# Mutating a minibinder against leucine-responsive regulatory protein

The target was leucine-responsive regulatory protein.

Target sequence: MPTKEIDRIDLKILDVLQSDGRITNQRLAERVALSPSACLSRLRMLESSGLIAGYHARIVLEQLRPTVVIYAEVSMKRHVLADFARFDALIQDIPEIVEASRVSGPFDYLLKAVVTDMVEWKELAIALLNETNGVDRVVTYIVMVDAKPFARVPITPSPSATRRLSLQLRPAPAHK

Starting binder sequence: GDAFITVIIIVHFPSDDEAIVEVRDEHGRVLLRETFRRPPSSGDPYAAFSKAVDVAGAVYDLTKRQRAAREAAQ

Predicted complex (target, then binder):
Amino acid sequence: MPTKEIDRIDLKILDVLQSDGRITNQRLAERVALSPSACLSRLRMLESSGLIAGYHARIVLEQLRPTVVIYAEVSMKRHVLADFARFDALIQDIPEIVEASRVSGPFDYLLKAVVTDMVEWKELAIALLNETNGVDRVVTYIVMVDAKPFARVPITPSPSATRRLSLQLRPAPAHK
Amino acid sequence: GDAFITVIIIVHFPSDDEAIVEVRDEHGRVLLRETFRRPPSSGDPYAAFSKAVDVAGAVYDLTKRQRAAREAAQ
């Protein structure tokens, strides 16, 4: 059977699911204008193809315990593949490091860490700086405010690069 | 509205002997810059870094308490 290409309805299903991952099939079908059976068939195809990687809860961790969020820049002493591979493996075993990206620019990794206090971060950072890990420098940024939490990605590209913002921003009322 | 102070705490380990803490406001102006050097008598290669992180932690804790107090008063 030939592989089905993703169509506009499939994209709308994906967009709805990003906002409401617990939506019922009946409500999803209504939102995308399909029968429940057709909607379920499409959803199962999207899941089985791996385009939907999974479903996850977002936890407000600071309601459970004290939480400090850290971004860290990591620079390696040498730019050799073996050192990067060892560092990649090292961070997989550190649950406090919740994200890590090897980046272009003046440093090598951008890490996101979640710890209970700055003492815990200090101990983690010193562990990363151990000479056997090949790390030259760690620069620490403490998150003061989560200004825009991750919620969704844009599934549908912008309709036009020349589209002007037609919304007028209304001035806030003066309350002084 | 609350005033935002953006605290950028940069701990740098450019040598075994020195670490830097820097605090900036929301416009990027430096409010505080302290350099910590490892004492010659210390056998701990991370002594300067540890002091820098301790100061950064204290600034963070104070800023968080001040922010919480302002929000509770509103």

Every structure and effect reported here came from computational prediction, not from measurement.

## Round 1: Ala58 to Glu and Thr63 to Phe

The variant with Ala58 to Glu and Thr63 to Phe looked, in the prediction, like a better binder than the starting design. It became the reference, the design that new mutations were built on and compared with.

Both positions lay in the binder's helix. Residue 58 had no consistent target contact in either form, while residue 63 rested against target Met144 in both. An aromatic ring offers methionine more nonpolar surface than threonine does, a plausible source of the gain, although the two mutations were not separated.

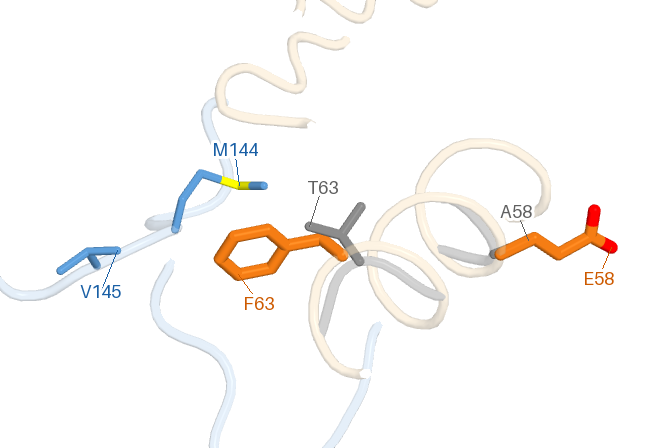
Thr63 to Phe and Ala58 to Glu, with old side chains in gray, new ones in orange, and target Met144 and Val145 in blue. Dashes in these pictures mark polar contacts in a single prediction; the text follows the consensus of the predictions, so the two can differ.

## Round 2: Val11 to Gly and Tyr60 to Leu

As modelled, the variant with Val11 to Gly and Tyr60 to Leu probably bound about as strongly as the reference, which was kept. In the binder's first strand, Val11 had leaned on target Val139, whereas glycine only grazed Asp136 and Arg137. In the helix, Leu60 kept tyrosine's contacts with target Val68 and Ile142 and exchanged Met144 for Met118. This nonpolar patch apparently accepted an aliphatic side chain too, unless opposing effects cancelled.

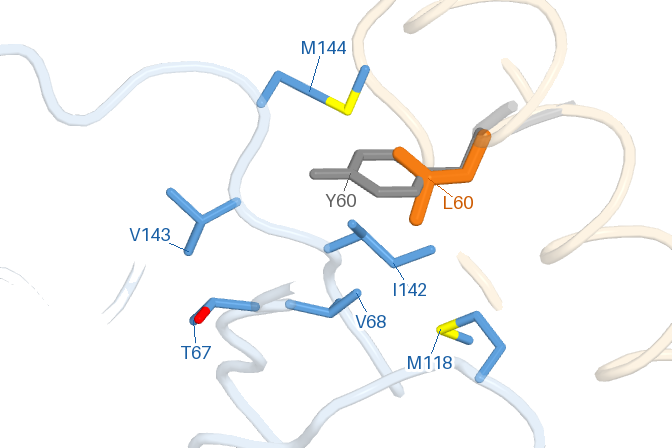
Tyr60 to Leu, with target Val68, Met118, Ile142 and Met144.

## Round 3: Ile8 to Phe and Ile10 to Val

For the binder carrying Ile8 to Phe and Ile10 to Val, predicted association was on par with the reference, and neither mutation was retained. Binder Ile8 and Ile10 had formed backbone hydrogen bonds with target Ile142 and Thr140, respectively, pairing strand with strand. Phe8 made no lasting contact, and Val10 lay against target Tyr141 instead. The contacts did not explain why losing those bonds cost so little.

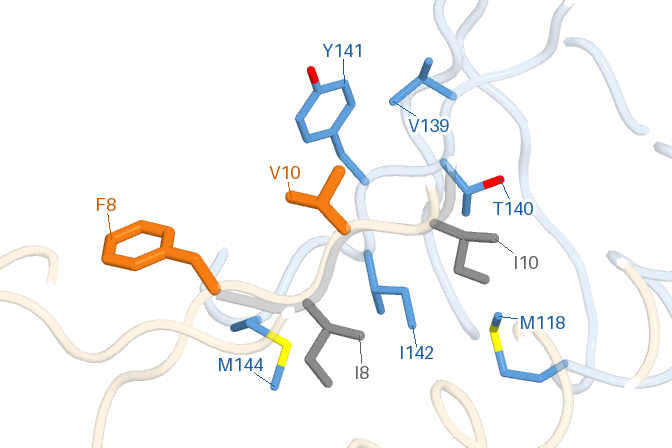
Ile8 to Phe and Ile10 to Val, with target Thr140, Tyr141, Ile142 and Met144.

## Round 4: Phe13 to Leu and Phe63 to Glu

The predicted affinity conferred by Phe13 to Leu and Phe63 to Glu trailed far behind that of the reference, so both were dropped. Phe13, in the binder's first strand, had lain against target Arg137, and Phe63 against target Met144. The variant could not be placed reliably on the target. A charge beside methionine or the loss of a ring beside arginine could each have been costly.

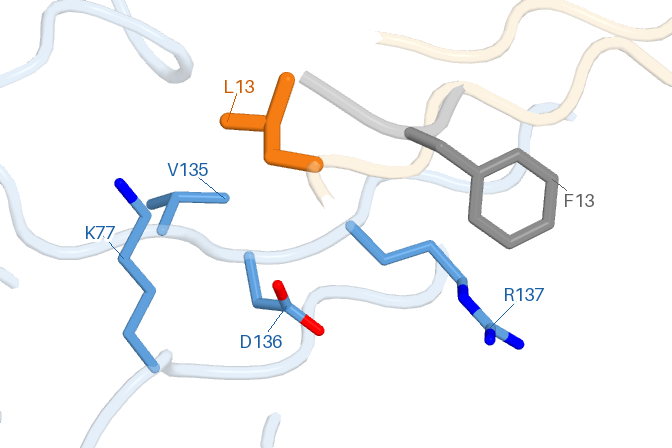
Phe13 to Leu, with target Lys77, Val135, Asp136 and Arg137.

## Round 5: Val7 to Ser

The Val7 to Ser variant looked like a better binder in the prediction and became the reference. This strand position only brushed target Met144, as valine or as serine. Elsewhere, binder Pro14 gained contact with target Arg137, and binder Phe49 lost contact with target Leu129. A small polar residue may have let the strand settle differently, but the local contacts offered no clear explanation.

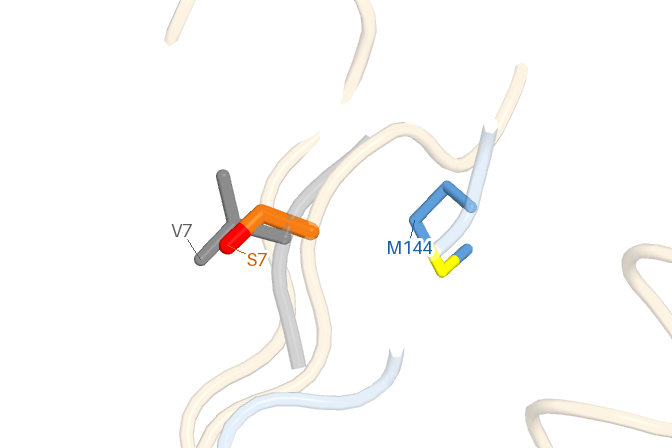
Val7 to Ser, with target Met144.

## Round 6: Ile5 to Tyr and Phe49 to Leu

The variant with Ile5 to Tyr and Phe49 to Leu was predicted to bind less strongly than the reference and was set aside. Binder loop residue 5 stayed at the fringe of target Met144. In the helix, Phe49 had covered target Lys122, Ala125 and Ile126, while leucine scarcely reached Ile126 and Leu129. The salt bridge from binder Asp54 to target Lys122 also disappeared. Leucine may have been too small to span this helical surface, though Tyr5 could have contributed.

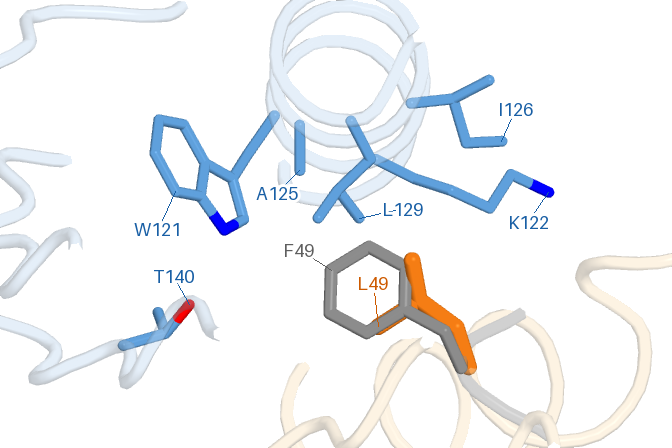
Phe49 to Leu, with target Lys122, Ala125, Ile126 and Leu129.

## Round 7: Thr6 to Ser and Tyr60 to Ser

For the binder carrying Thr6 to Ser and Tyr60 to Ser, computed association was strongly disfavored, and the reference stood. Strand residue 6 skimmed target Met144 before and after. Binder Tyr60 had spanned target Val68, Ile142 and Met144, but serine kept only a faint contact with Ile142. Since leucine had been tolerated here in round 2, lost nonpolar bulk seemed the likelier cause, although it was not tested alone.

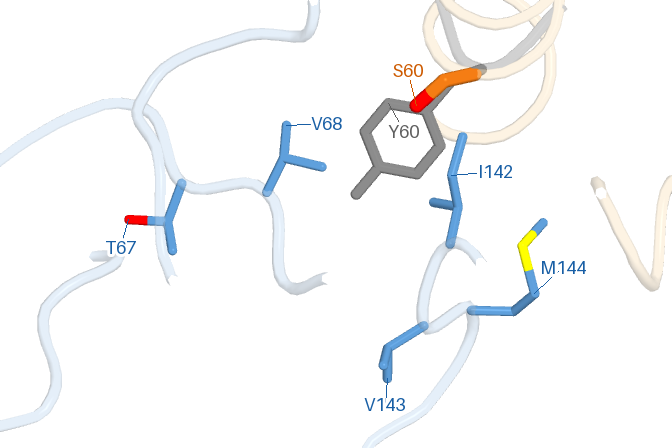
Tyr60 to Ser, with target Val68, Ile142 and Met144.

## Round 8: Tyr46 to Phe and Glu71 to Arg

The predicted affinity conferred by Tyr46 to Phe and Glu71 to Arg far exceeded that of the reference, and both were carried forward. In a binder loop, Tyr46 had touched target Ile126 and hydrogen-bonded to the backbone of Leu129. Phenylalanine gave up that bond and nestled against Ile126, Leu129 and Asn130. Binder Ser15 gained a hydrogen bond to target Lys77, while binder Pro14 left target Asp136 and Arg137.

Removing the hydroxyl may have freed the ring to fit more closely. Helix residue 71 made no persistent target contact in either form, but an effect of its charge reversal could not be excluded.

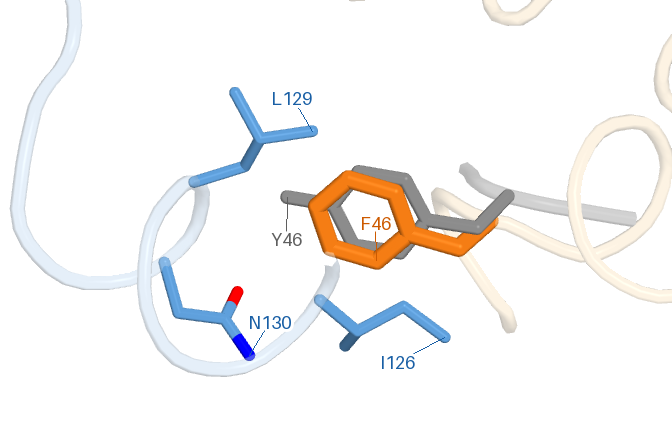
Tyr46 to Phe, with target Ile126, Leu129 and Asn130.

## Round 9: His12 to Tyr

As modelled, the His12 to Tyr variant looked like neither a better nor a worse binder than the reference, so histidine stayed. This strand residue kept its backbone hydrogen bond with target Val138, and tyrosine added contact with target Leu129. The backbone pairing, which either residue could supply, perhaps mattered more than the extra packing.

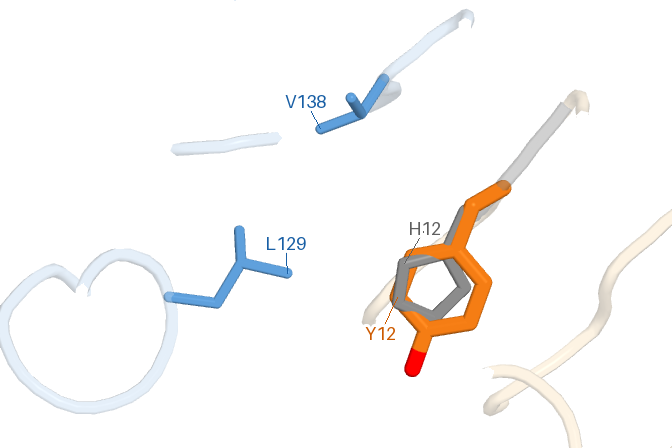
His12 to Tyr, with target Leu129 and Val138.

## Round 10: Phe46 to Tyr and Phe63 to Thr

The variant with Phe46 to Tyr and Phe63 to Thr was expected to bind far less strongly than the reference and was discarded. Both mutations restored starting residues. Tyr46 regained its hydrogen bond to the backbone of target Leu129 but lost Asn130, and binder Ser15 lost its bond to target Lys77. Thr63 still touched target Met144, now joined by binder Arg67. The result suggested that one or both phenylalanines were valuable, without showing each one's share.

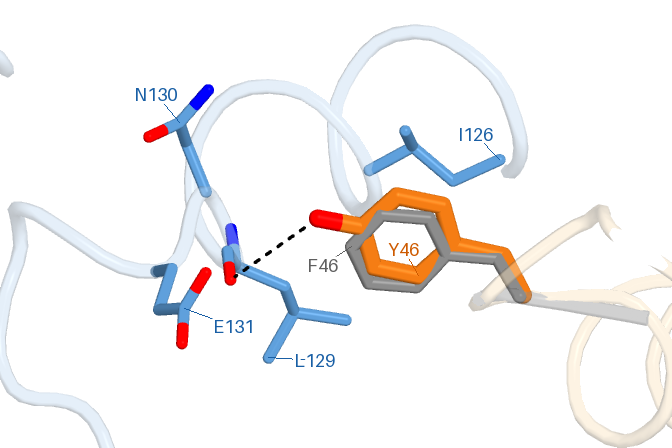
Phe46 to Tyr, with target Ile126, Leu129, Asn130 and Glu131.

## Round 11: Phe46 to Leu

For the binder carrying Phe46 to Leu, predicted association was heavily disfavored relative to the reference, which remained in place. Leucine reached target Ile126 and Leu129 but not Asn130. Binder Phe49 shifted from target Ile126 to Leu129, and the bond between binder Ser15 and target Lys77 broke. This single mutation indicated that hydrophobicity alone was insufficient at position 46, where the reach and flat face of a ring probably mattered.

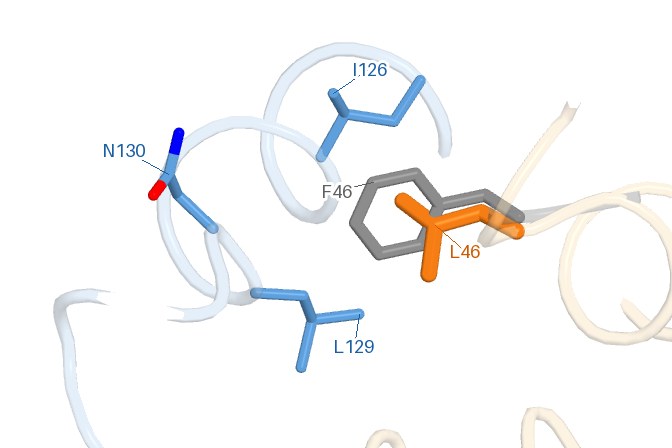
Phe46 to Leu, with target Ile126, Leu129 and Asn130.

## Round 12: Ile5 to Phe

The computed affinity conferred by Ile5 to Phe fell far below that of the reference, and isoleucine was kept. Either side chain in this loop only grazed target Met144, so local contacts did not account for the drop. Farther away, binder Ser15 lost target Lys77 and binder Phe46 lost target Asn130. New contacts from binder Pro14 to target Asp136, and from binder Arg67 to the Met144 backbone, hinted that the ring had shifted how the whole binder sat.

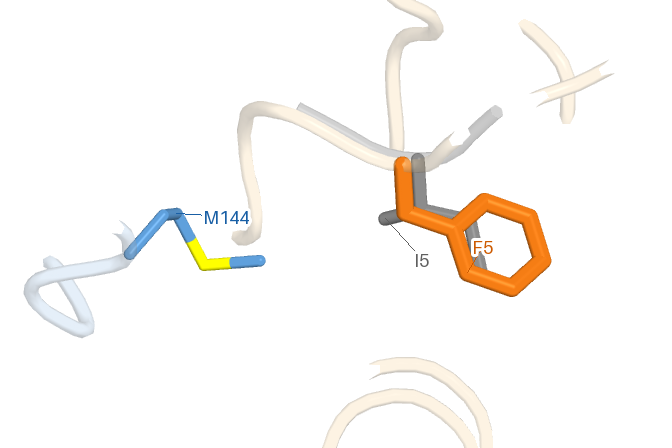
Ile5 to Phe, with target Met144.

## Round 13: Ser7 to Tyr and Val53 to Leu

In the prediction, the variant with Ser7 to Tyr and Val53 to Leu looked like a much worse binder than the reference and was not adopted. On the strand, Tyr7 made only glancing contact with target Tyr141 and Met144. In the helix, Val53 had fitted against target Met118 and Lys122, whereas leucine met Trp121 and Lys122. Binder Pro14, Ser15 and Phe46 lost target Leu129, Lys77 and Asn130, respectively. Either enlarged side chain might have nudged the binder out of position.

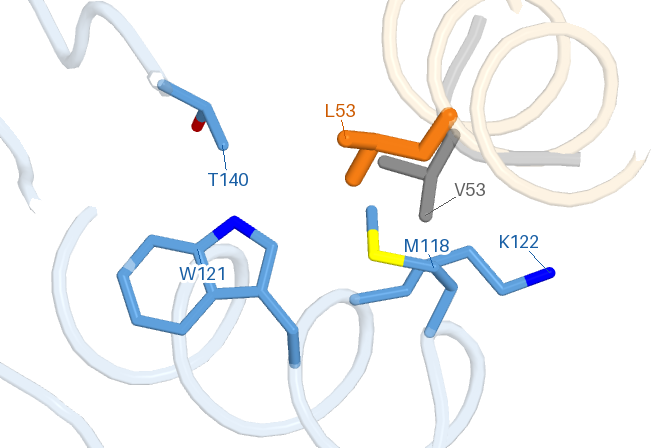
Val53 to Leu, with target Met118, Trp121, Lys122 and Thr140.

## Round 14: Ile8 to Trp and Ile10 to Tyr

The variant with Ile8 to Trp and Ile10 to Tyr was predicted to bind far more weakly, leaving the reference unchanged. The binder's isoleucines had paired with the target strand while their side chains met Thr140, Ile142 and Met144. No dependable arrangement of the new complex emerged. Two bulky aromatics may have crowded a junction suited to β-branched residues, which favor strand geometry.

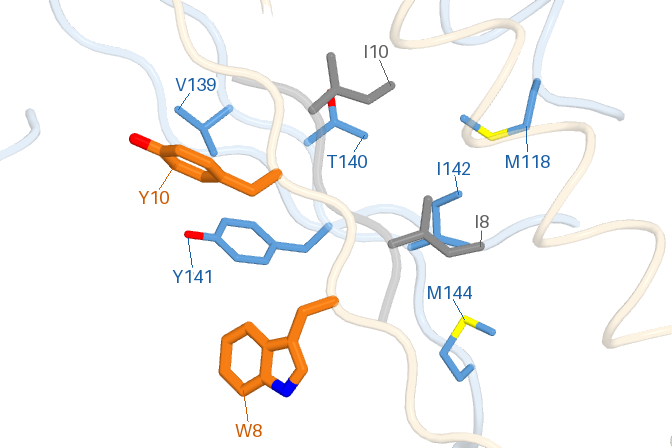
Ile8 to Trp and Ile10 to Tyr, with target Thr140, Tyr141, Ile142 and Met144.

## Round 15: Ile10 to Trp

For the binder carrying Ile10 to Trp, modelled association was strongly disfavored relative to the reference, so the mutation was dropped. Tryptophan kept the packing and backbone bond with target Thr140 and also reached Trp121. However, binder Ile8 lost its backbone bond to target Ile142 and its contact with Met144, and binder Ser15 lost target Lys77. The large indole may have wedged the partners apart. The lost Ile8 bond was unlikely to be the whole reason, since round 3 had tolerated that loss.

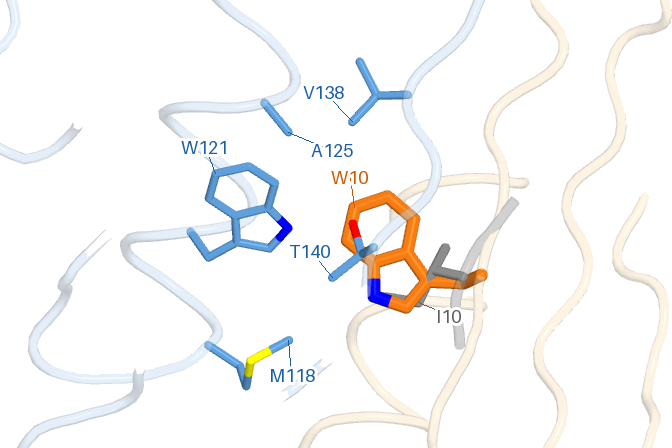
Ile10 to Trp, with target Met118, Trp121 and Thr140.

## Round 16: Phe13 to Tyr

The predicted affinity conferred by Phe13 to Tyr roughly equalled that of the reference, and phenylalanine was retained. Both rings lay against target Arg137 from the end of the binder's first strand. An aromatic face can pack along arginine with or without a hydroxyl, which probably explained the tolerance.

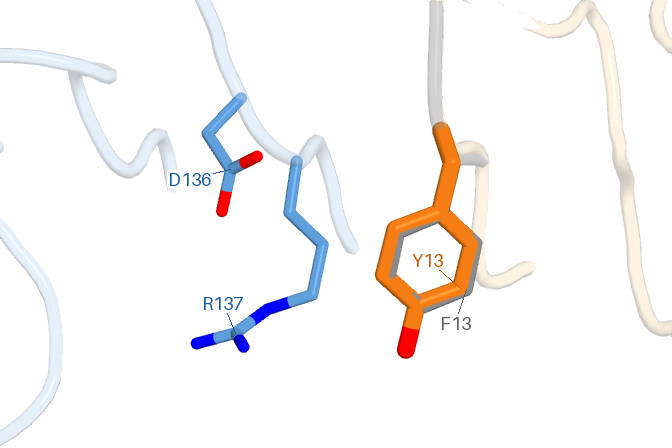
Phe13 to Tyr, with target Asp136 and Arg137.

## Round 17: Phe13 to Tyr and Arg38 to Asn

As computed, the variant with Phe13 to Tyr and Arg38 to Asn looked like a far worse binder than the reference and was rejected. Tyr13 again met target Arg137. Because that mutation had been neutral alone, the decline pointed to Arg38 to Asn, at least in this combination. Binder loop residue 38 had no stable target contact in either form, although binder Pro14 lost target Leu129. Arginine may have supported the binder's own structure, but the contacts left the cause open.

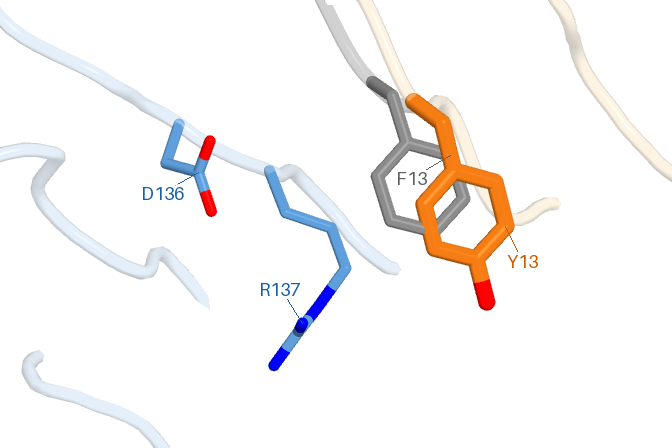
Phe13 to Tyr in the double mutant, with target Asp136 and Arg137.

## The resulting design

The best design was the reference established in round 8, predicted to bind far better than the start. It carried Val7 to Ser, Tyr46 to Phe, Ala58 to Glu, Thr63 to Phe and Glu71 to Arg.

Final binder sequence: GDAFITSIIIVHFPSDDEAIVEVRDEHGRVLLRETFRRPPSSGDPFAAFSKAVDVAGEVYDLFKRQRAARRAAQ

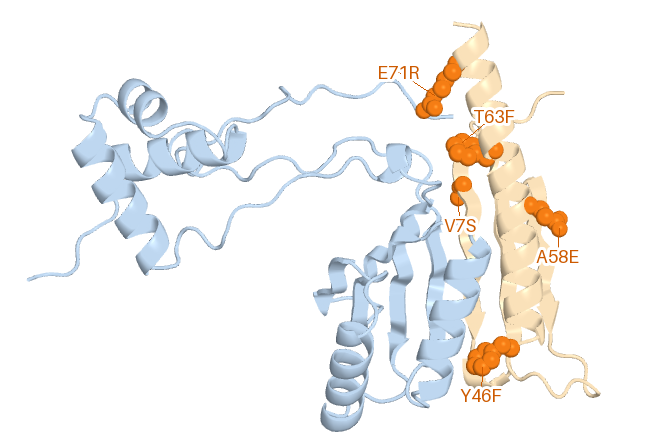
The whole final complex, with the target in pale blue, the binder in pale orange, and side chains that differ from the start as orange spheres.

## What this target wanted from a binder

The predictions favored a binder strand paired with the target's, with backbone bonds from binder Ile8, Ile10 and His12 to target Ile142, Thr140 and Val138, respectively. Compact branched residues suited position 10, and either phenylalanine or tyrosine served at 13, against target Arg137.

Beside that strand, they favored closely fitted nonpolar side chains: phenylalanine at binder position 46 against target Ile126, Leu129 and Asn130 and, on the evidence of paired mutations, phenylalanine at 49 and 63, valine at 53, and tyrosine or leucine at 60. Polar links from binder Ser15 to target Lys77 and from binder Asp54 to target Lys122 accompanied the best fit.

The single changes to avoid were leucine at binder position 46, tryptophan at 10 and phenylalanine at 5. Double mutants also argued against serine at 60, glutamate at 63 and asparagine at 38. Even positions with little direct contact influenced predicted binding, as the preference for serine over valine at position 7 showed.